# Reshaping a minibinder against a Bacteroidota SET domain protein

Our target was a SET domain-containing protein from Bacteroidota: MPSSKRLFVKTSSLPNAGKGLFTKVAIAKKEIVTEYTGDLLTWKEVEDDADNGYIFHINDEAVIDASRHPKSFGRYANDAAGLQRVKGIRNNAEYIEEGTRVYLVAKTDIPAGSEIFVSYGPQYWKQVRENIRFDREAAKEKSGR

Our starting point was a 90-residue helical minibinder: NRLLDLFLKLLASILDNMEEAKEPAGFPLLTKFFFEVARRFRRELRESGISDEEKAAFRERLKGLQARLREIHAEYRKKREAARAASAGQ

Co-folded model of the target and the binder:
Amino acid sequence: MPSSKRLFVKTSSLPNAGKGLFTKVAIAKKEIVTEYTGDLLTWKEVEDDADNGYIFHINDEAVIDASRHPKSFGRYANDAAGLQRVKGIRNNAEYIEEGTRVYLVAKTDIPAGSEIFVSYGPQYWKQVRENIRFDREAAKEKSGR
Amino acid sequence: NRLLDLFLKLLASILDNMEEAKEPAGFPLLTKFFFEVARRFRRELRESGISDEEKAAFRERLKGLQARLREIHAEYRKKREAARAASAGQ
Repeated sequence: MPSSKRLFVKTSSLPNAGKGLFTKVAIAKKEIVTEYTGDLLTWKEVEDDADNGYIFHINDEAVIDASRHPKSFGRYANDAAGLQRVKGIRNNAEYIEEGTRVYLVAKTDIPAGSEIFVSYGPQYWKQVRENIRFDREAAKEKSGR
Repeated sequence: NRLLDLFLKLLASILDNMEEAKEPAGFPLLTKFFFEVARRFRRELRESGISDEEKAAFRERLKGLQARLREIHAEYRKKREAARAASAGQ
């Protein structure tokens, strides 16, 4: 069954998280939710692409670039353990890498209509906070010129 | 230039967090941060008005950070390949 018949995108249940990934059908534990699809490129081909926000690393020779694939559902999965936690919302999926392919896989049974969440890890969120601090400091430097 | 130095320090911070990252999803997202911050740095460098000699020096510092990024990715892959082999029961 194509992903578009099983999945849809709408406003996330997390406040200020933008769009989220949702399932139309129940998904069993260990079942593949979707493949993270995009152009398969070499590391060198994307190294200087400063504007690309949708690169998923596979190995030192290959990445998946989803920037030109708006129907790649994997890029919409949020992290329930982000900056703002919501009671009762928990991560229910994980990324599994297999060769040059990347899959989003259910960690638990996911009822129909549910939002799909995946952990990004504490280092990602630590860096988000550092980026916010940097933006404030950079703004001061530009103002103080 | 202080702003350009701040950018390079942020890039180094991203690399430090990548070396500590354990979740599969966190590593590529931190890589994305690196590319995004590097893009902003290149724009700021281009618009800075500093001498071509100074710009070249900043570009060399960025190249060093990019080389470190590649080394971190290589080490991450070795760990992932070793873990996959162990799970396969070999």

Let's begin with the site. The binder's first helix lay along a target helix running from Q123 to K142. Its second helix crossed the target's Y120 and Y124 and reached the loop around D51. Its third met the target's W43 and H57, along with acidic D60 and E97.

Every structure and every effect on binding here came from computation, with no experiment behind it. Each candidate was compared with the best design up to that point, which we'll call the parent sequence. All swaps were in the binder.

## F33Y, R77F and R80L

The first candidate combined F33Y in helix 2 with R77F and R80L in helix 3, and it scored below the parent sequence. Y33 kept much of the phenylalanine's packing. The two arginines, however, had formed salt bridges with target D60 and E97, which hydrophobic side chains cannot do. F77 found target H57 and I58, but perhaps that was too little compensation.

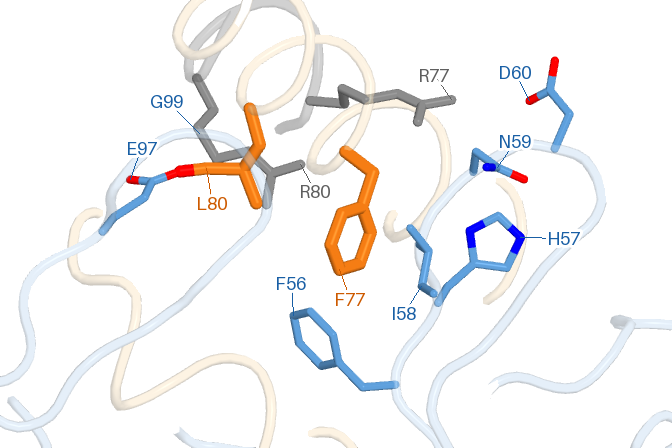
R77F and R80L near target H57, D60 and E97, with old side chains gray, new ones orange and target residues blue. The close-ups each come from a single predicted structure, whose polar contacts are dashed; only those that persist from model to model count as bonds in the text.

## A25T and L29V

With A25T and L29V, both early in helix 2, predicted binding was much weaker. A25 had nestled against target Y95 and Y120, whereas threonine only grazed Y120. V29 still touched target Y120 and Y124. Both new residues branch close to the backbone, which may have suited neither the helix nor the fit against those rings.

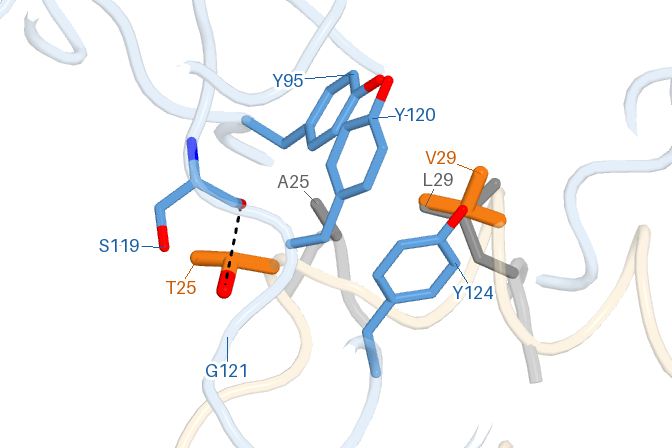
A25T and L29V beside target Y95, Y120 and Y124.

## N17W and E23Q

Next came N17W in helix 1 and E23Q in the following loop, a pair predicted to be very harmful. N17 had hydrogen-bonded to target Q127 and E130, while E23 had rested on target Y120 and G121. The candidate could not be placed reliably, so its contacts were unknown. A bulky indole might struggle to replace that compact polar link.

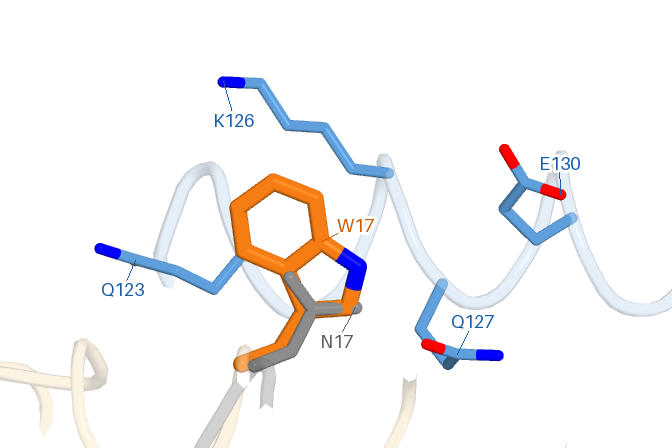
N17W with target Q123, K126, Q127 and E130.

## L3P, F33R and R80L

L3P, F33R and R80L put one swap in each helix, and the result scored far below the parent sequence. No trustworthy bound arrangement emerged. Previously, L3 had touched target A138, E141 and K142, F33 had covered target Y124 and V128, and R80 had paired with target E97. Proline in a helix, charge on a nonpolar patch and a missing salt bridge were all plausible costs.

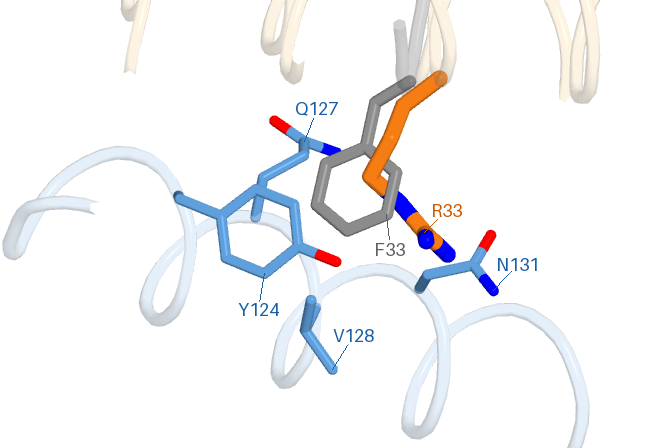
F33R with target Y124, Q127, V128 and N131.

## I14R and R39L

The candidate carrying I14R and R39L underperformed badly in silico. In helix 1, I14 had leaned on target Q127, and arginine added bonds to target E130 and N131. In helix 2, though, L39 gave up the salt bridge to target D51 and the hydrogen bond to A50's backbone. The binder shifted, and its S13 and N17 lost hydrogen bonds, so the new contacts apparently came at too high a price.

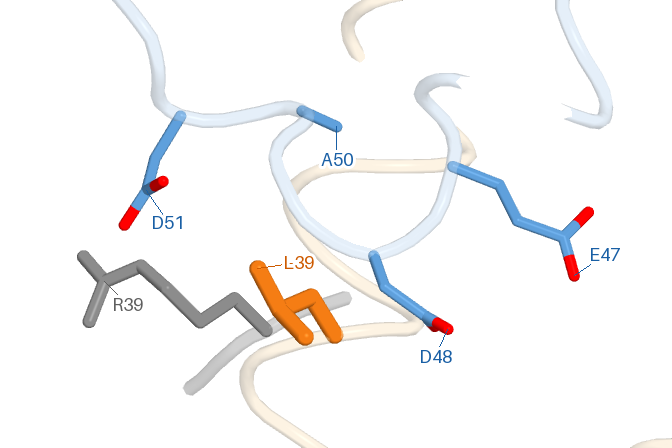
R39L beside target D48, A50 and D51.

## T31K and F33L

Together, the helix 2 swaps T31K and F33L were predicted to be harmless, but brought no gain. T31 had touched target W43; lysine instead reached target E97 and the backbone of H57 and I58. L33 kept only target Q127 among the phenylalanine's partners, and the binder moved. Gains and losses seemed to cancel, leaving the starting design as the parent sequence.

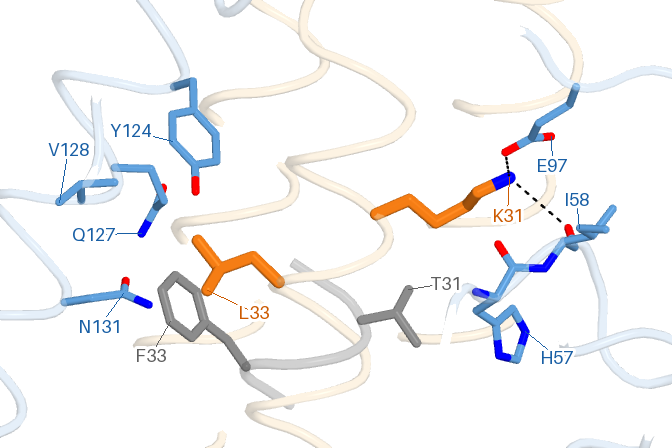
T31K and F33L with target H57, I58, E97 and Q127.

## F33N and E36R

Swapping in F33N and E36R along helix 2 made predicted binding stronger. N33 traded aromatic packing for a hydrogen bond to target N131. E36 had only brushed target A50 and G53, and R36 had no stable partner, though replacing a negative charge near target D51 may have helped. Neither swap could be credited alone, and both were carried forward.

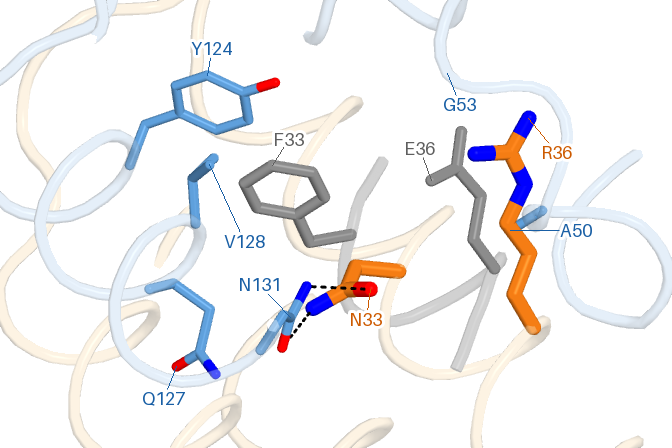
F33N and E36R with target A50, G53, Y124 and N131.

## G26L and R80H

G26L in helix 2 and R80H in helix 3 scored far below the new parent sequence, with no dependable placement on the target. G26 had sat at the edge of target Y120 and Y124, where there may have been no room for leucine. Histidine, shorter than arginine and mostly neutral, was also unlikely to preserve the salt bridge to target E97.

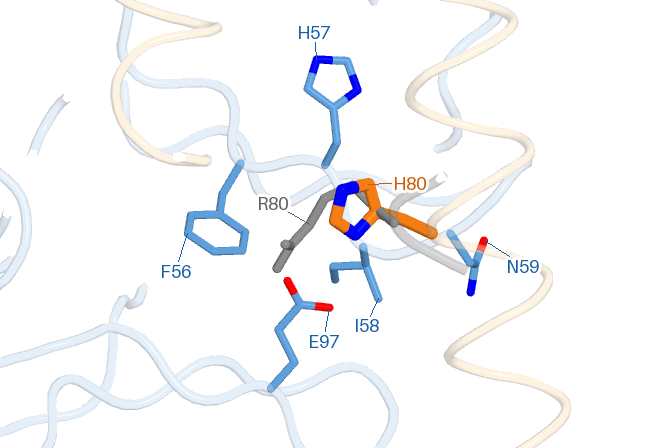
R80H, laid onto the earlier design's pose, near target H57, I58 and E97.

## E20H and L29Y

The pairing of E20H and L29Y was predicted to be harmful. In helix 1, H20 touched target Q123 just as glutamate had. In helix 2, Y29 left target Y120, kept Y124 and extended to Q127, V128 and N131. Meanwhile, binder S13 and I14 lost their hydrogen bonds to target Q127, suggesting that the ring disturbed its neighbors.

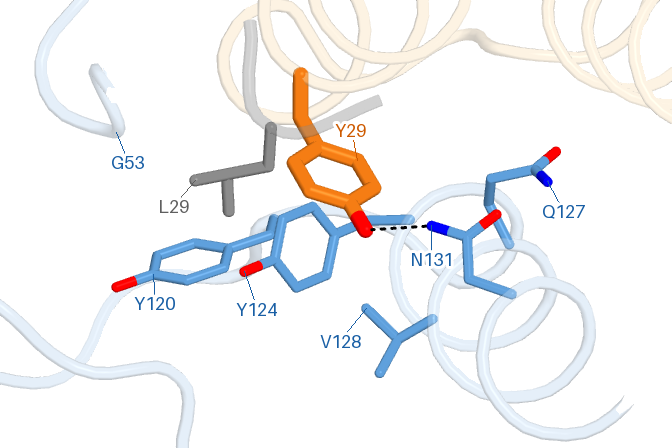
L29Y among target Y120, Y124, Q127 and N131.

## E23S, F27M and E81V

Predicted binding was weaker with E23S, F27M and E81V. The loop residue E23 had lain across target S119 through G121, which the shorter serine hardly reached. In helix 2, M27 lost the phenylalanine's contact with target H57. Position 81 in helix 3 had no lasting contact either way, so thinner packing at the other two sites was a reasonable explanation.

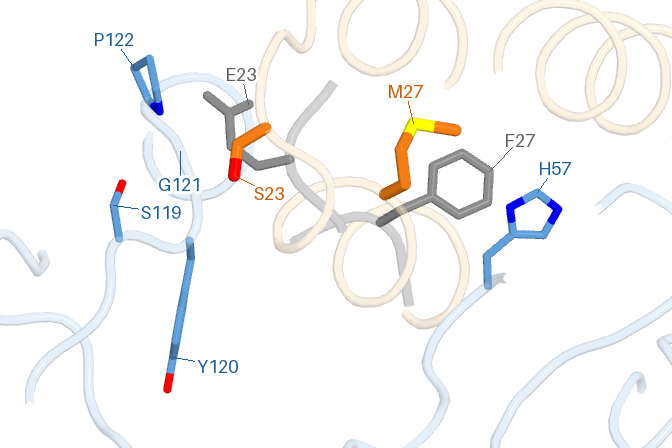
E23S and F27M with target H57, S119, Y120 and G121.

## P28Q and T31L

A candidate with P28Q and T31L, both in helix 2, outperformed the parent sequence in silico. P28 had touched target I55; glutamine lay against target F56 and H57 and hydrogen-bonded to the latter's backbone. L31 also reached target H57, where T31 by now had no steady partner. Removing proline may have steadied the helix as well. Both swaps joined the parent sequence.

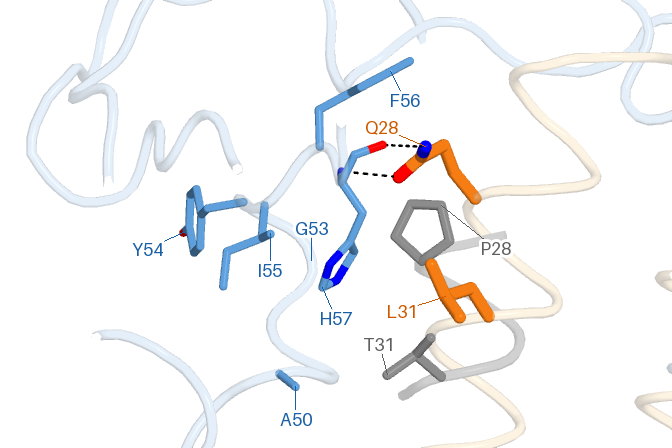
P28Q and T31L beside target I55, F56 and H57.

## L29W and N33T

L29W and N33T left predicted binding about level and were not kept. Tryptophan exchanged target Y120 for Q127 and V128 while holding Y124. One helical turn along, threonine lost the hydrogen bond to target N131. Broader packing may have offset that loss, or perhaps neither change mattered much.

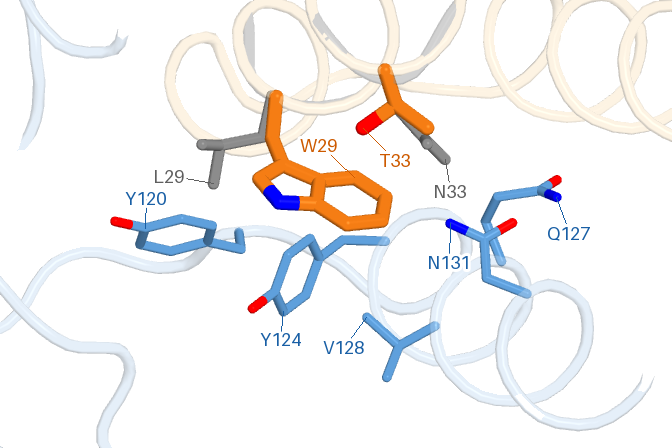
L29W and N33T with target Y120, Y124, V128 and N131.

## S13Q, K32Q and R39K

S13Q in helix 1, with K32Q and R39K in helix 2, scored about the same as the parent sequence, which stayed in place. Q13 lost serine's hydrogen bonds to target Q127 and E130, and Q32 lost lysine's bond to the backbone of target I55. K39 preserved the salt bridge to target D51. New contacts elsewhere, with target W43 and Y120, may have made up the difference.

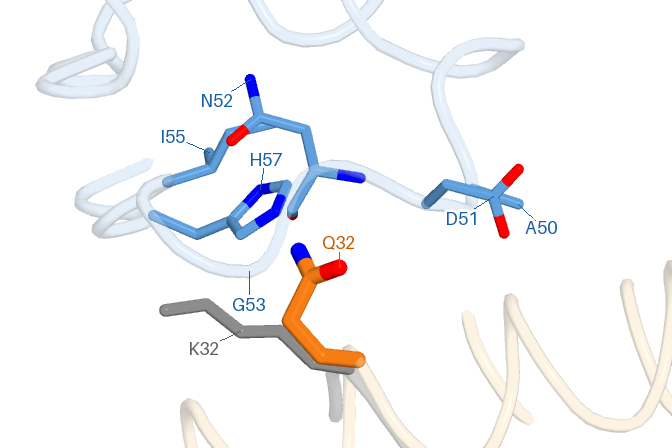
K32Q near target D51, N52, G53 and I55.

## L10H, P24V and H73F

The swaps L10H, P24V and H73F, one per helix, were predicted to be helpful. H10 kept leucine's contact with target F134, added E130 and hydrogen-bonded to N131. V24 spread from target Y95 onto F56 and E97. F73 covered target W43, H57, I58 and N59, where histidine had met only N59. Each seemed to fill its site more fully, and all three were carried forward with their separate contributions unresolved.

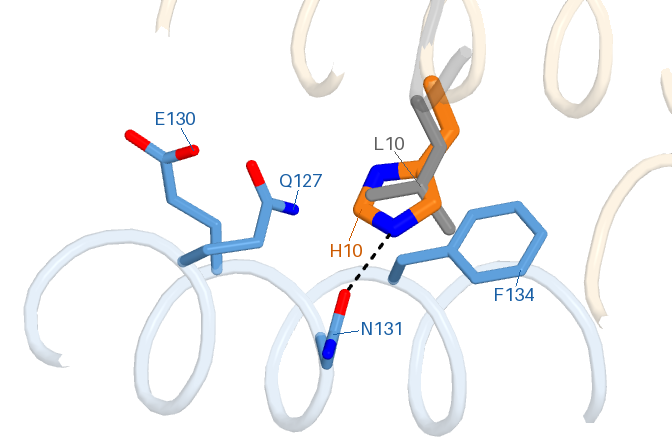
L10H beside target E130, N131 and F134.

## F35I and R70H

With F35I in helix 2 and R70H in helix 3, the candidate underperformed in silico. I35 retained target W43 and A50 but lost H57. R70 had lain against target W43 and bonded to D60's backbone, while histidine merely skimmed D60. Both replacements probably lacked the reach this patch needed.

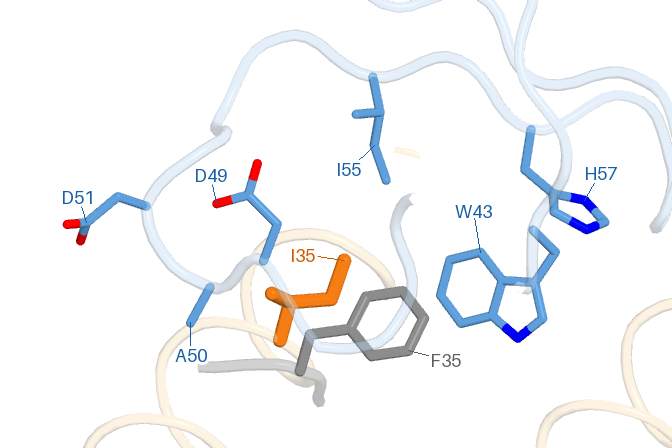
F35I with target W43, A50 and H57.

## K32R and R36E

K32R and R36E, the latter restoring the original glutamate in helix 2, gave weaker predicted binding. K32 had touched target D51 through G53 and bonded to I55's backbone; arginine engaged only target G53. R36 had by now settled against target D51, which E36 scarcely touched. Charge repulsion would fit both candidates that changed position 36, although neither changed it alone.

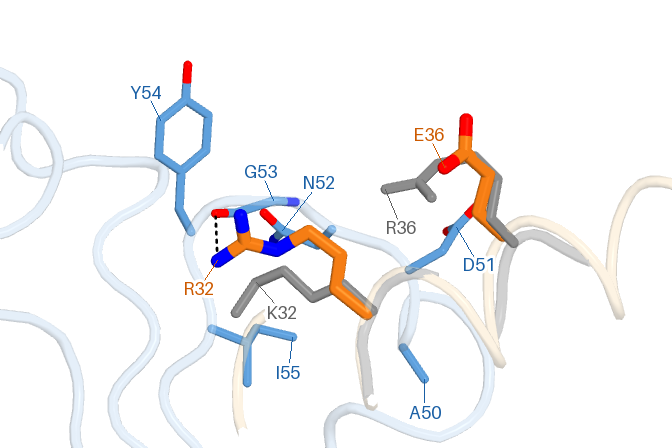
K32R and R36E beside target D51, G53 and I55.

## The resulting design and what this target wants

The best design carried L10H, P24V, P28Q, T31L, F33N, E36R and H73F. It scored far above the start, with a confidently predicted interface.

Its sequence was: NRLLDLFLKHLASILDNMEEAKEVAGFQLLLKNFFRVARRFRRELRESGISDEEKAAFRERLKGLQARLREIFAEYRKKREAARAASAGQ

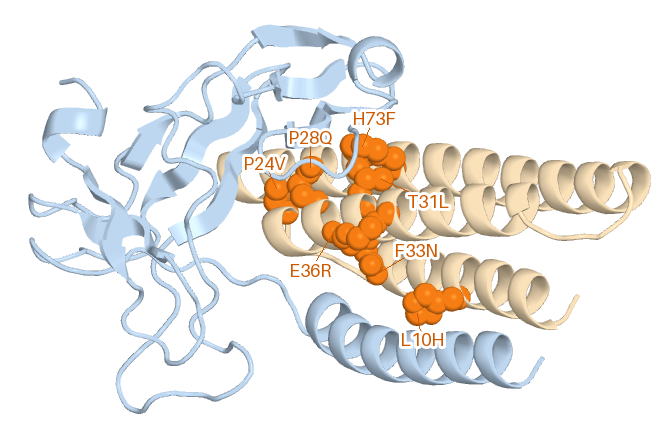
The whole final complex, with the target pale blue, the binder pale orange and side chains that differ from the start as orange spheres.

So what did the predictions favor? Since swaps always came in groups, the lessons are inferences. The clearest was fuller coverage of the target's W43, F56, H57 and Y95. The binder supplied it through aromatic F35 and F73, aliphatic V24 and L31, and a glutamine at 28 that could bond to the target's backbone.

Along the target helix, the favored surface was mixed. Binder L3, L6 and F7 provided nonpolar packing around target F134 and A138, while binder H10, N17 and N33 offered hydrogen bonds among target Q127, E130 and N131. Binder positions 13 and 33 showed some latitude.

Around the acidic patches, the predictions favored long, positive side chains: binder 36 and 39 near target D51, 70 near target D60, and 77 and 80 near target E97. Lysine appeared able to stand in for arginine at 39.

They disfavored candidates that removed those charges, put bulk at binder 17, 25 or 26, or replaced binder E23. At binder 29, leucine remained the safest choice, although tryptophan was tolerated in one combination. Overall, the predictions favored keeping small residues beside target Y120 and adding packing around target H57, with the surrounding salt bridges intact.